# Side-chain preferences of a minibinder against a bacterial DUF4280 protein

A methionine on a strand of the target, a bacterial DUF4280 domain-containing protein, marks the binding site. Both helices of the starting 93-residue minibinder rest against it, while the long loop joining them runs along the neighbouring strand edge and past the target's amino terminus.

Target sequence: MGHYYVVNGAKISCSMGSVSASLRTTPGRRVKIGGKPRANITDCVPLLNVGPFGVCKMTKLPCVPSCAVWLNGKNDVLVGGMPALLDSSMAICPTGAGIIKIKKDGQ

Starting binder sequence: SKEYMKAFLRLMILHTQFEQPMMKKHMKRAMQMPPTNAERKVPGPAEDDEDNEALQEGPTPEEKETLRRQYRAFKKDARRFLRRYRARLRALQ

Modelled complex:
Amino acid sequence: MGHYYVVNGAKISCSMGSVSASLRTTPGRRVKIGGKPRANITDCVPLLNVGPFGVCKMTKLPCVPSCAVWLNGKNDVLVGGMPALLDSSMAICPTGAGIIKIKKDGQ
Amino acid sequence: SKEYMKAFLRLMILHTQFEQPMMKKHMKRAMQMPPTNAERKVPGPAEDDEDNEALQEGPTPEEKETLRRQYRAFKKDARRFLRRYRARLRALQ
């Protein structure tokens, strides 16, 4: 089907991680779908928004995500002033050379 | 492999540089937007969203302050990351 917008509680994973995590939107996000705060591309702050993903296959240590921003947001749809996050969006963790993907949009 | 890591680090340098003007543009626009507090009632695929005017949700004053802090950290992190990528790349030469 089509791509879905992502909300608080979405399931995310890292290609180098041992477990999935829930995406948390930055506190104070007022824009919602179905009562759940909407995510945008800035919801990519390590440990606040993203991860941890268990043990990293690259470092062999507990995950310390180092992503900066989600890629492939919907640039013409703004949530809190920033492009909305899509279930096709992704982030890169340079520490483990991992790709962080959205498994479930949370809606 | 050593060659794989060199390629990855070069890509990360370009990626990090690419992010800077993109985020600057988004920040500039976001700071000029009026706040909204709309809720979309029904989940659905993004392709069904023909009313982008209703989905142009600006940040509240509190959200603007949070974005300013995040943007400052984003720029500071980019400088740190670029230094680290370049150092790691040199060490693999």

All structures and effects here come from comparing computed models, and none is measured. Each mutant is made from, and compared with, the current lead, initially the starting design. Residues belong to the binder unless marked as the target's.

1. F8Y, A30E and E39D alter Phe8, which lies against target Pro94 and Ala97, Ala30, which rests on target Gly81, and Glu39, which grazes target Lys32. The predicted effect on binding is strongly detrimental. No reliable pose emerges. Glutamate may be too large and polar for the close approach of helix 1 to the glycine, though the other substitutions could contribute.

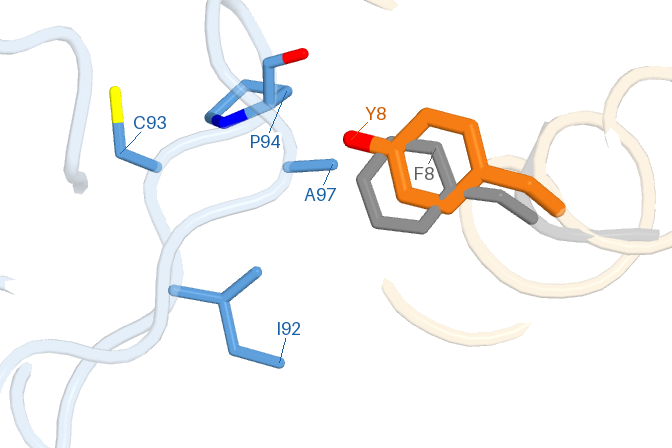
F8Y overlaid on the lead's pose, with the old side chain gray, the new one orange and target Ile92, Cys93, Pro94 and Ala97 blue. Dashes in these pictures mark polar contacts in a single prediction; some don't hold up in repeat predictions, and the text doesn't count them.

2. H26D and P59T replace His26, which meets target Met82 and Pro83 from helix 1, and Pro59, a loop residue against target Gly80. As a result, much predicted affinity is lost. The binder cannot be placed with confidence. A carboxylate would plausibly be costly on this nonpolar patch, and removing proline may loosen the loop.

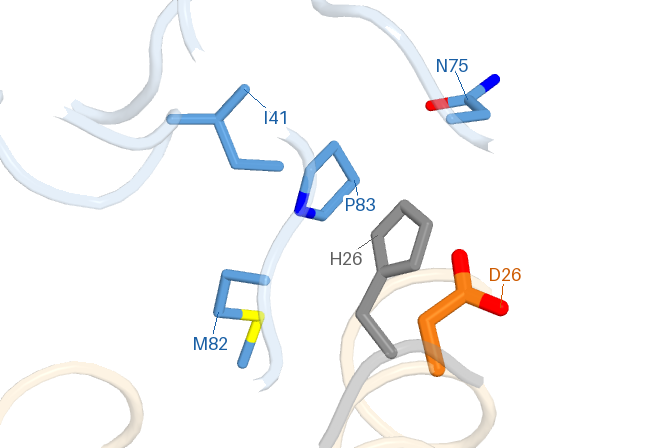
H26D overlaid on the lead's pose, near target Ile41, Asn75, Met82 and Pro83.

3. A46G and L67M change loop residue Ala46, which pairs its backbone with target His3 and touches target Tyr5, and Leu67 of helix 2, against target Thr42 and Met82. In a word, the prediction is worse. Gly46 only brushes target His3, and Met67 keeps only target Met82. Both replacements are more flexible and may hold their contacts less well.

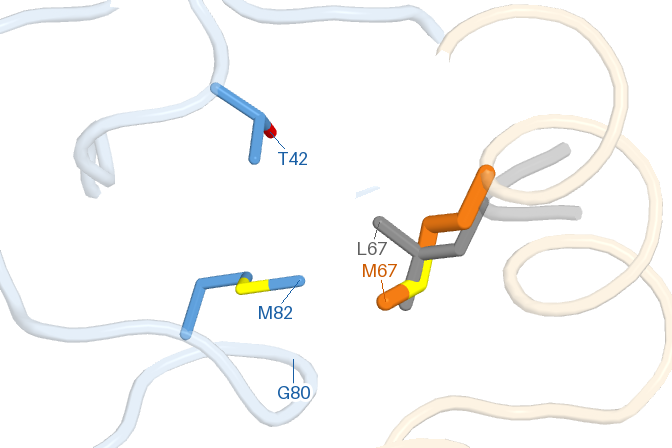
L67M beside target Thr42, Gly80 and Met82.

4. A30P, A46S and L55N affect Ala30 on target Gly81, Ala46 beside target His3 and Tyr5, and Leu55, which touches target Val77 and pairs its backbone with target Leu78. The computed verdict is greatly reduced binding. The pose changes, and none of the new residues holds a lasting contact. Proline, lacking an amide hydrogen, may distort helix 1.

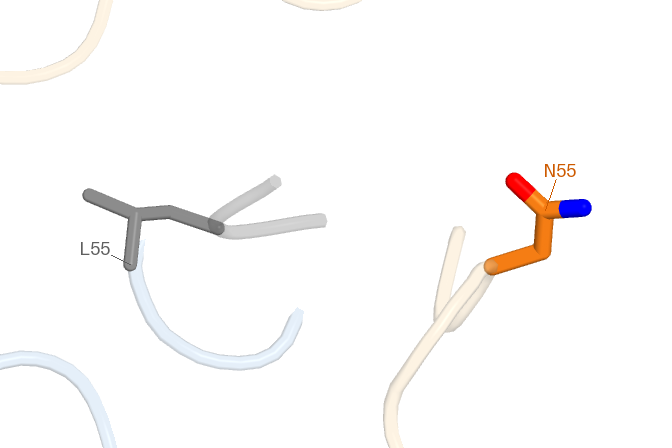
L55N, with the earlier binder overlaid on the mutant's pose.

5. A30L, E39Q and L67G replace Ala30 on target Gly81, Glu39 near target Lys32, and Leu67 on target Thr42 and Met82. In the model, they render the binder far less sticky toward the target. No dependable pose is found. Leucine may crowd position 30, while glycine removes a packing side chain and could destabilize helix 2.

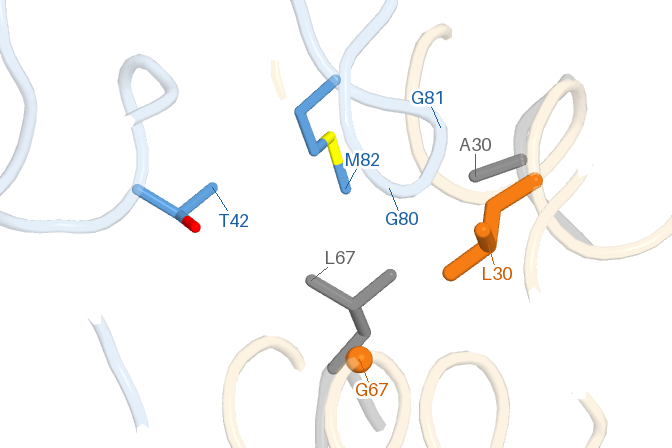
A30L and L67G with target Thr42, Gly80, Gly81 and Met82.

6. M27W and G58S enlarge Met27, on target Met82, and Gly58, at the fringe of target Gly80 and Gly81. The predicted call is no real difference. Trp27 and Ser58 only skim those partners. Binder Tyr4 gains target Ala97 while helix 2 loses some packing, so small changes may cancel.

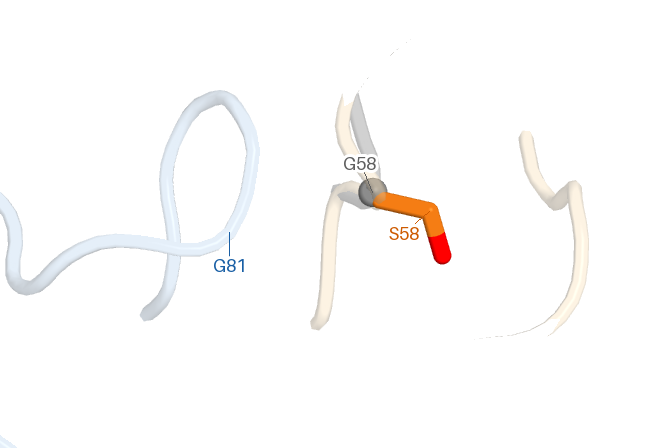
G58S next to target Gly81.

7. G44L, D49Y and Q56I all fall in the loop, where the Gly44 backbone hydrogen-bonds to target Gln107, Asp49 touches target Tyr5, and Gln56 bonds to the target Asp76 backbone and lies on target Leu78. The modelled effect is about neutral. Both hydrogen bonds disappear, but Ile56 retains target Leu78, Tyr49 reaches target Val31 and Met22 meets target Val69. New nonpolar packing may offset the polar losses.

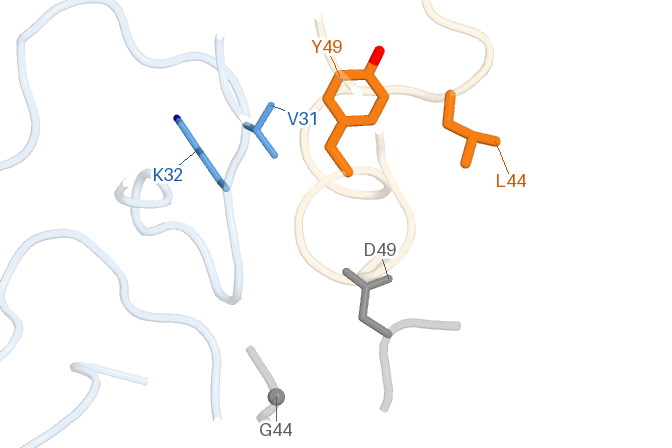
D49Y and G44L near target Val31 and Lys32, with the earlier binder overlaid on the mutant's pose.

8. R40Q, E47D and L67A shorten Arg40, loosely near target Lys32 and Gly34, Glu47, which touches target Gly2 and bonds to the target His3 backbone, and Leu67, on target Thr42 and Met82. As a result, predicted affinity is lost. Gln40 and the Glu39 backbone engage target Lys32, but Asp47 and Ala67 make no stable contact, probably because they no longer reach.

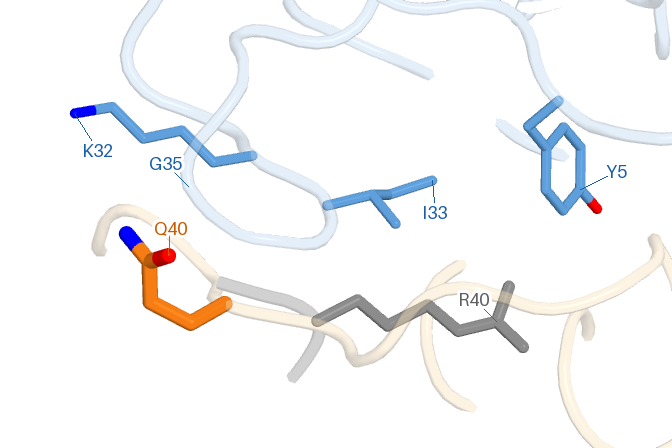
R40Q among target Tyr5, Lys32, Ile33 and Gly35.

9. D49N and E63R remove two acids, Asp49 against target Tyr5 and Glu63 of helix 2, salt-bridged to target Arg29. Put briefly, the prediction is much worse. The model settles on no trustworthy pose. Repulsion is a likely contributor, since Arg63 would sit near target Arg29 and Arg30.

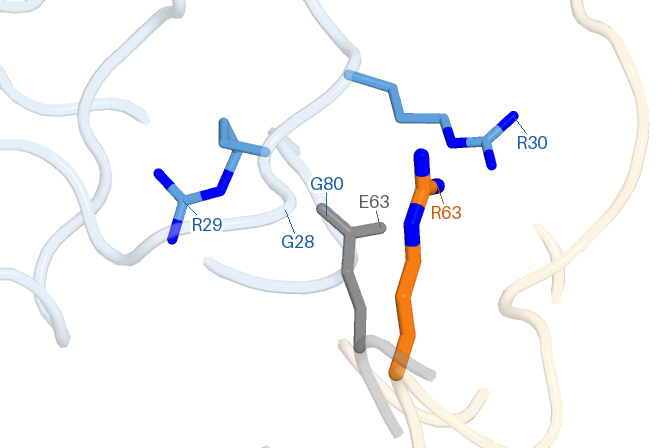
E63R overlaid on the lead's pose, near target Gly28, Arg29, Arg30 and Gly80.

10. E19K and A30G alter helix 1, where Glu19 touches target Val69 and Ala30 touches target Gly81. The verdict is sharply reduced predicted binding. The binder's placement is too uncertain for contacts to explain this. Glycine may cost both packing and helix stability, but its effect cannot be separated from the charge reversal.

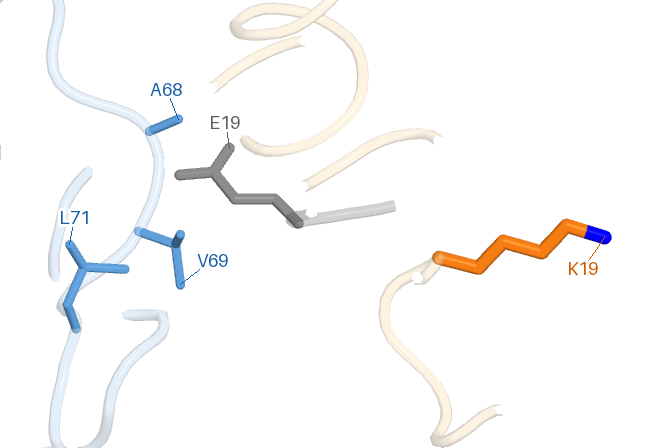
E19K overlaid on the lead's pose, near target Ala68, Val69 and Leu71.

11. K41E and L55N change Lys41, which grazes target Gly34, and Leu55, alongside target Val77 and Leu78. In the model, they make the binder stickier, and this mutant becomes the current lead. Glu41 lies against target Lys32 and hydrogen-bonds to the target Gly35 backbone, while Asn55 preserves the leucine's contacts. An acid should suit the neighbouring target lysine, although neither substitution is isolated. The presence of L55N here suggests that it was not the main problem in mutant 4.

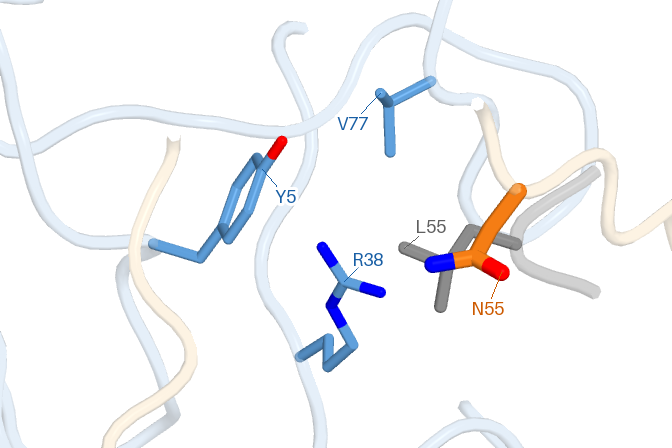
L55N with target Tyr5, Arg38 and Val77.

12. M22Q and F74L replace Met22 of helix 1, on target Val69, and Phe74 of helix 2, on target Ala68. The computed call is essentially no difference. Neither new residue keeps a persistent contact, while binder Tyr4 and Met5 pick up target Ala97 and Met58. The original contacts seem dispensable or readily compensated.

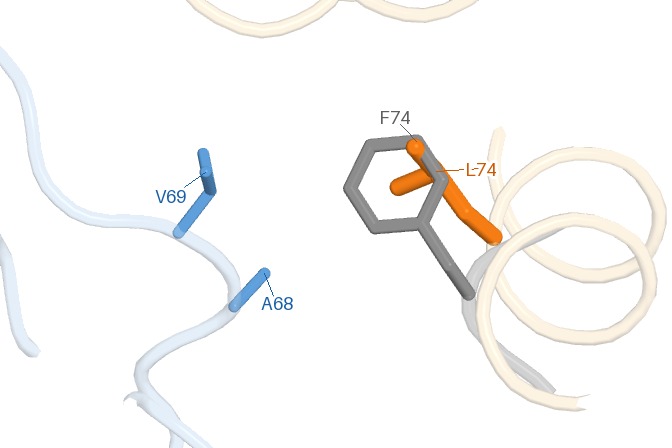
F74L beside target Ala68 and Val69.

13. L14A, H26F and P45K alter Leu14, which has no regular target partner, His26 on target Met82 and Pro83, and Pro45 on target Tyr4. The predicted effect is favorable, and all three pass into the current lead. Phe26 keeps the histidine's partners and adds target Ile41 and Asn75, whereas Lys45 stays on target Tyr4 and Ala14 remains unengaged. Fuller occupation of a largely nonpolar patch is the likeliest explanation, though the credit may be shared.

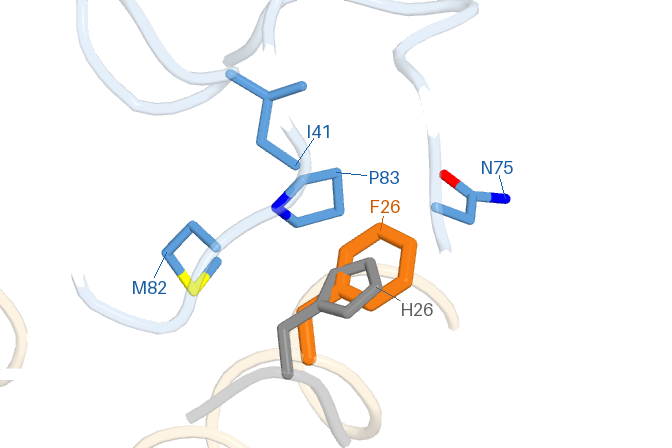
H26F among target Ile41, Asn75, Met82 and Pro83.

14. R29H and E57F replace binder Arg29, which bonds to the target Asn75 backbone and lies on target Leu78, and Glu57, which salt-bridges target Arg30 and pairs its backbone with target Leu78, Gly80 and Gly81. As a result, modelled affinity falls. Phe57 keeps the backbone pairing but loses target Arg30, as do Thr36 and Arg40, and His29 merely brushes target Leu78. The lost polar links probably account for the decline.

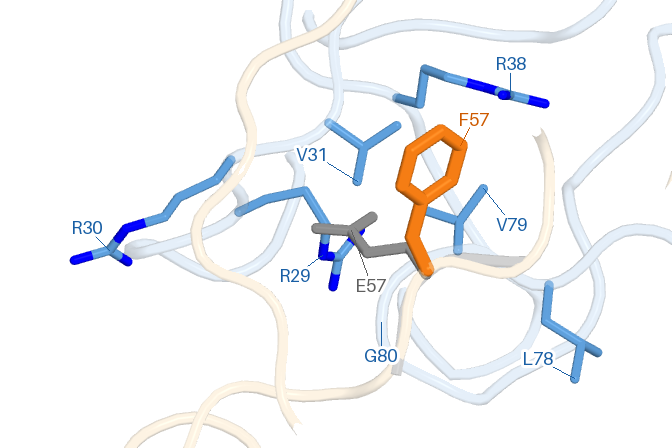
E57F with target Arg30, Val31, Leu78 and Gly80.

15. E57W, G58Q and T60E surround target Arg30, which Glu57 salt-bridges, the Gly58 backbone hydrogen-bonds and Thr60 lightly touches. In a word, expected binding is worse. Trp57 retains the backbone pairing and lies on target Val31 and Val79, and Glu60 touches target Arg30, but the bonds from positions 57 and 58 to that arginine vanish. Aromatic packing again appears a poor exchange for the carboxylate.

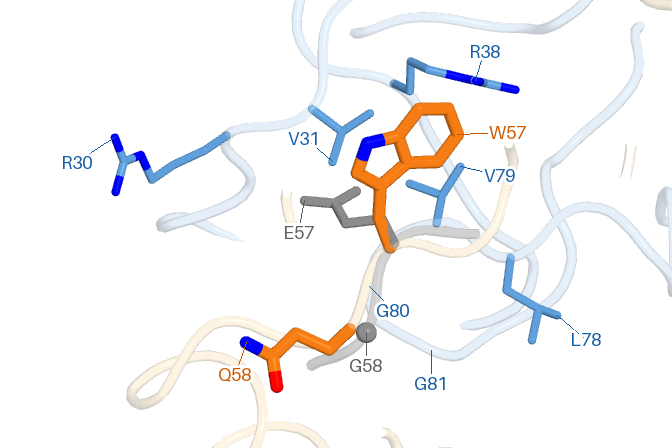
E57W and G58Q with target Arg30, Val31, Val79, Gly80 and Gly81.

16. T36S and R40K are conservative loop substitutions. The Thr36 backbone bonds to target Arg30, while Arg40 pairs its backbone with target Arg30 and Lys32 and touches target Val31. The predicted verdict is reduced binding. Ser36 only grazes target Arg30, and Lys40 keeps just the pairing with target Lys32, suggesting that these side chains help position the main chain.

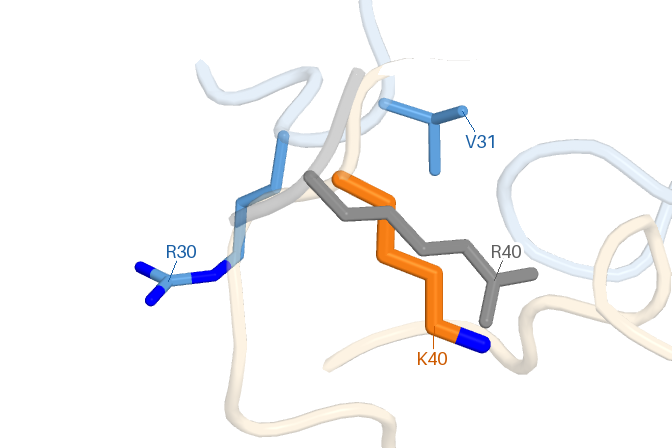
R40K beside target Arg30 and Val31.

17. K45M and E63W replace Lys45, on target Tyr4, and Glu63, which in this lead salt-bridges target Arg30. As modelled, the binder is about as sticky as before. Met45 keeps its partner, while Trp63 rests on target Thr26 and Gly80 and hydrogen-bonds to the latter's backbone. These contacts may repay the lost salt bridge.

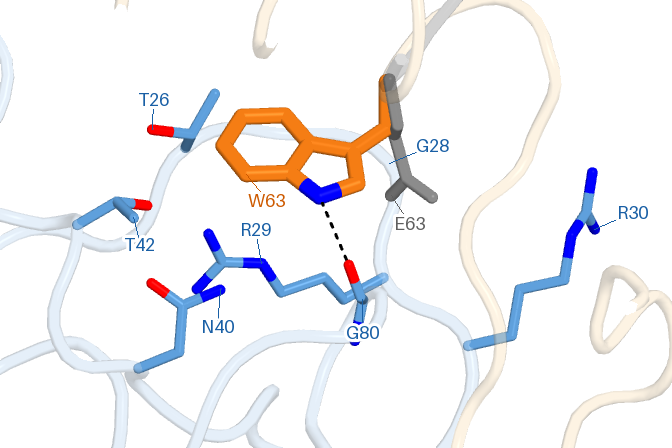
E63W among target Thr26, Arg29, Arg30 and Gly80.

18. A38L and E63Y change two neighbours of target Arg30, the lightly touching Ala38 and the salt-bridged Glu63. The call is no appreciable difference in predicted binding. Leu38 stays peripheral, while Tyr63 meets target Thr26 and Gly80 and hydrogen-bonds to target Arg29, Asn40 and Thr42. An aromatic side chain with a polar group again seems able to replace this acid.

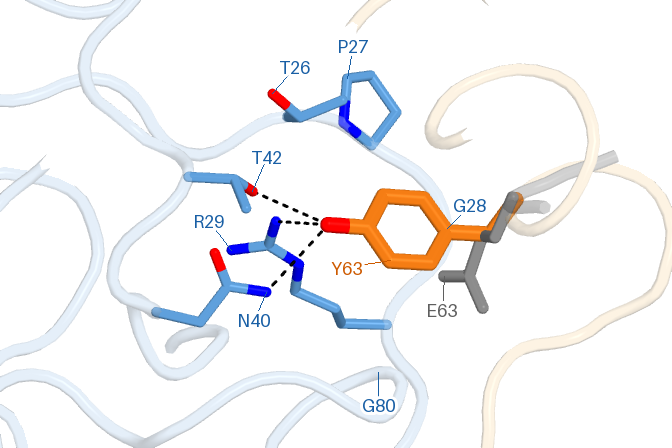
E63Y among target Thr26, Arg29, Asn40, Thr42 and Gly80.

19. K45E, N55L and Q70E alter Lys45 on target Tyr4, Asn55 alongside target Val77 and Leu78, and Gln70 of helix 2 on target Val45. The computed effect is severely detrimental. No credible pose remains to explain it. Because leucine at 55 supports a pose in the starting design, suspicion falls more on the two new acids beside uncharged target side chains.

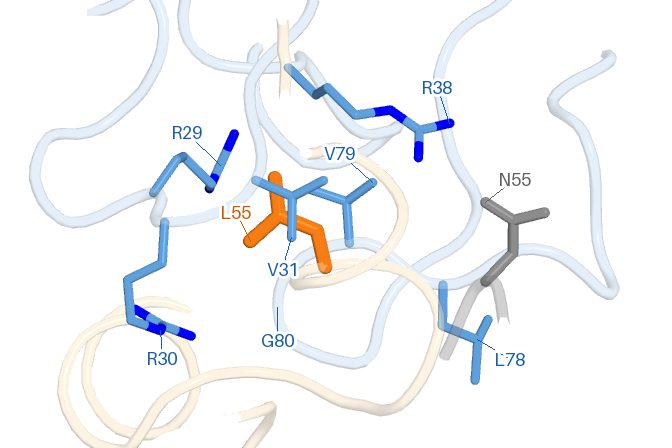
N55L overlaid on the lead's pose, near target Val31, Arg38, Leu78 and Val79.

The best design overall is mutant 13, which carries L14A, H26F, K41E, P45K and L55N and is predicted to bind better than the start.

Final binder sequence: SKEYMKAFLRLMIAHTQFEQPMMKKFMKRAMQMPPTNAEREVPGKAEDDEDNEANQEGPTPEEKETLRRQYRAFKKDARRFLRRYRARLRALQ

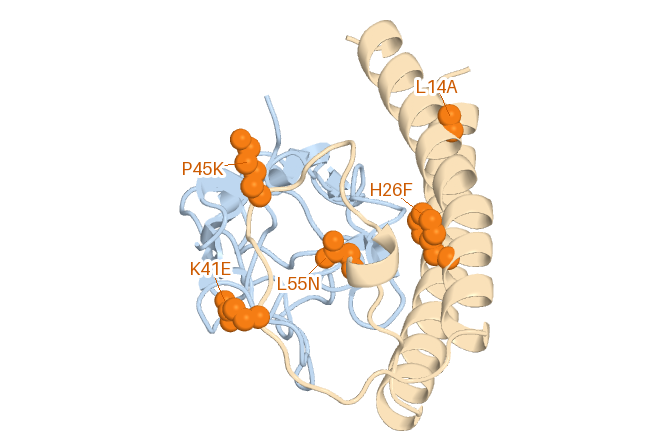
The whole final complex, with the target pale blue, the binder pale orange and the side chains that differ from the start as orange spheres.

The predictions favor a binder that surrounds target Met82 with nonpolar side chains, notably phenylalanine at 26 and leucine at 67, and keeps alanine at 30 against target Gly81. Every mutant replacing Ala30 or Leu67 fares worse, although each carries other substitutions too. Phe8, Met12, His15, Phe81 and Tyr85 cover a further patch around target Ile92, Pro94 and Ala97, whose preferences remain little explored.

In the loop, the models favor backbone pairing through positions 40, 42, 44, 46, 55 and 57, supported by Thr36 and Arg40 and by glutamates at 41 and 57 facing target Lys32 and Arg30. Position 63 accepts glutamate, tryptophan or tyrosine, and position 45 accepts proline, lysine or methionine. With the caution that no substitution is tested alone, the predictions argue against arginine at 63, aromatics at 57, glycine at 46, a shortened side chain at 47, and acids at 26, 45 or 70.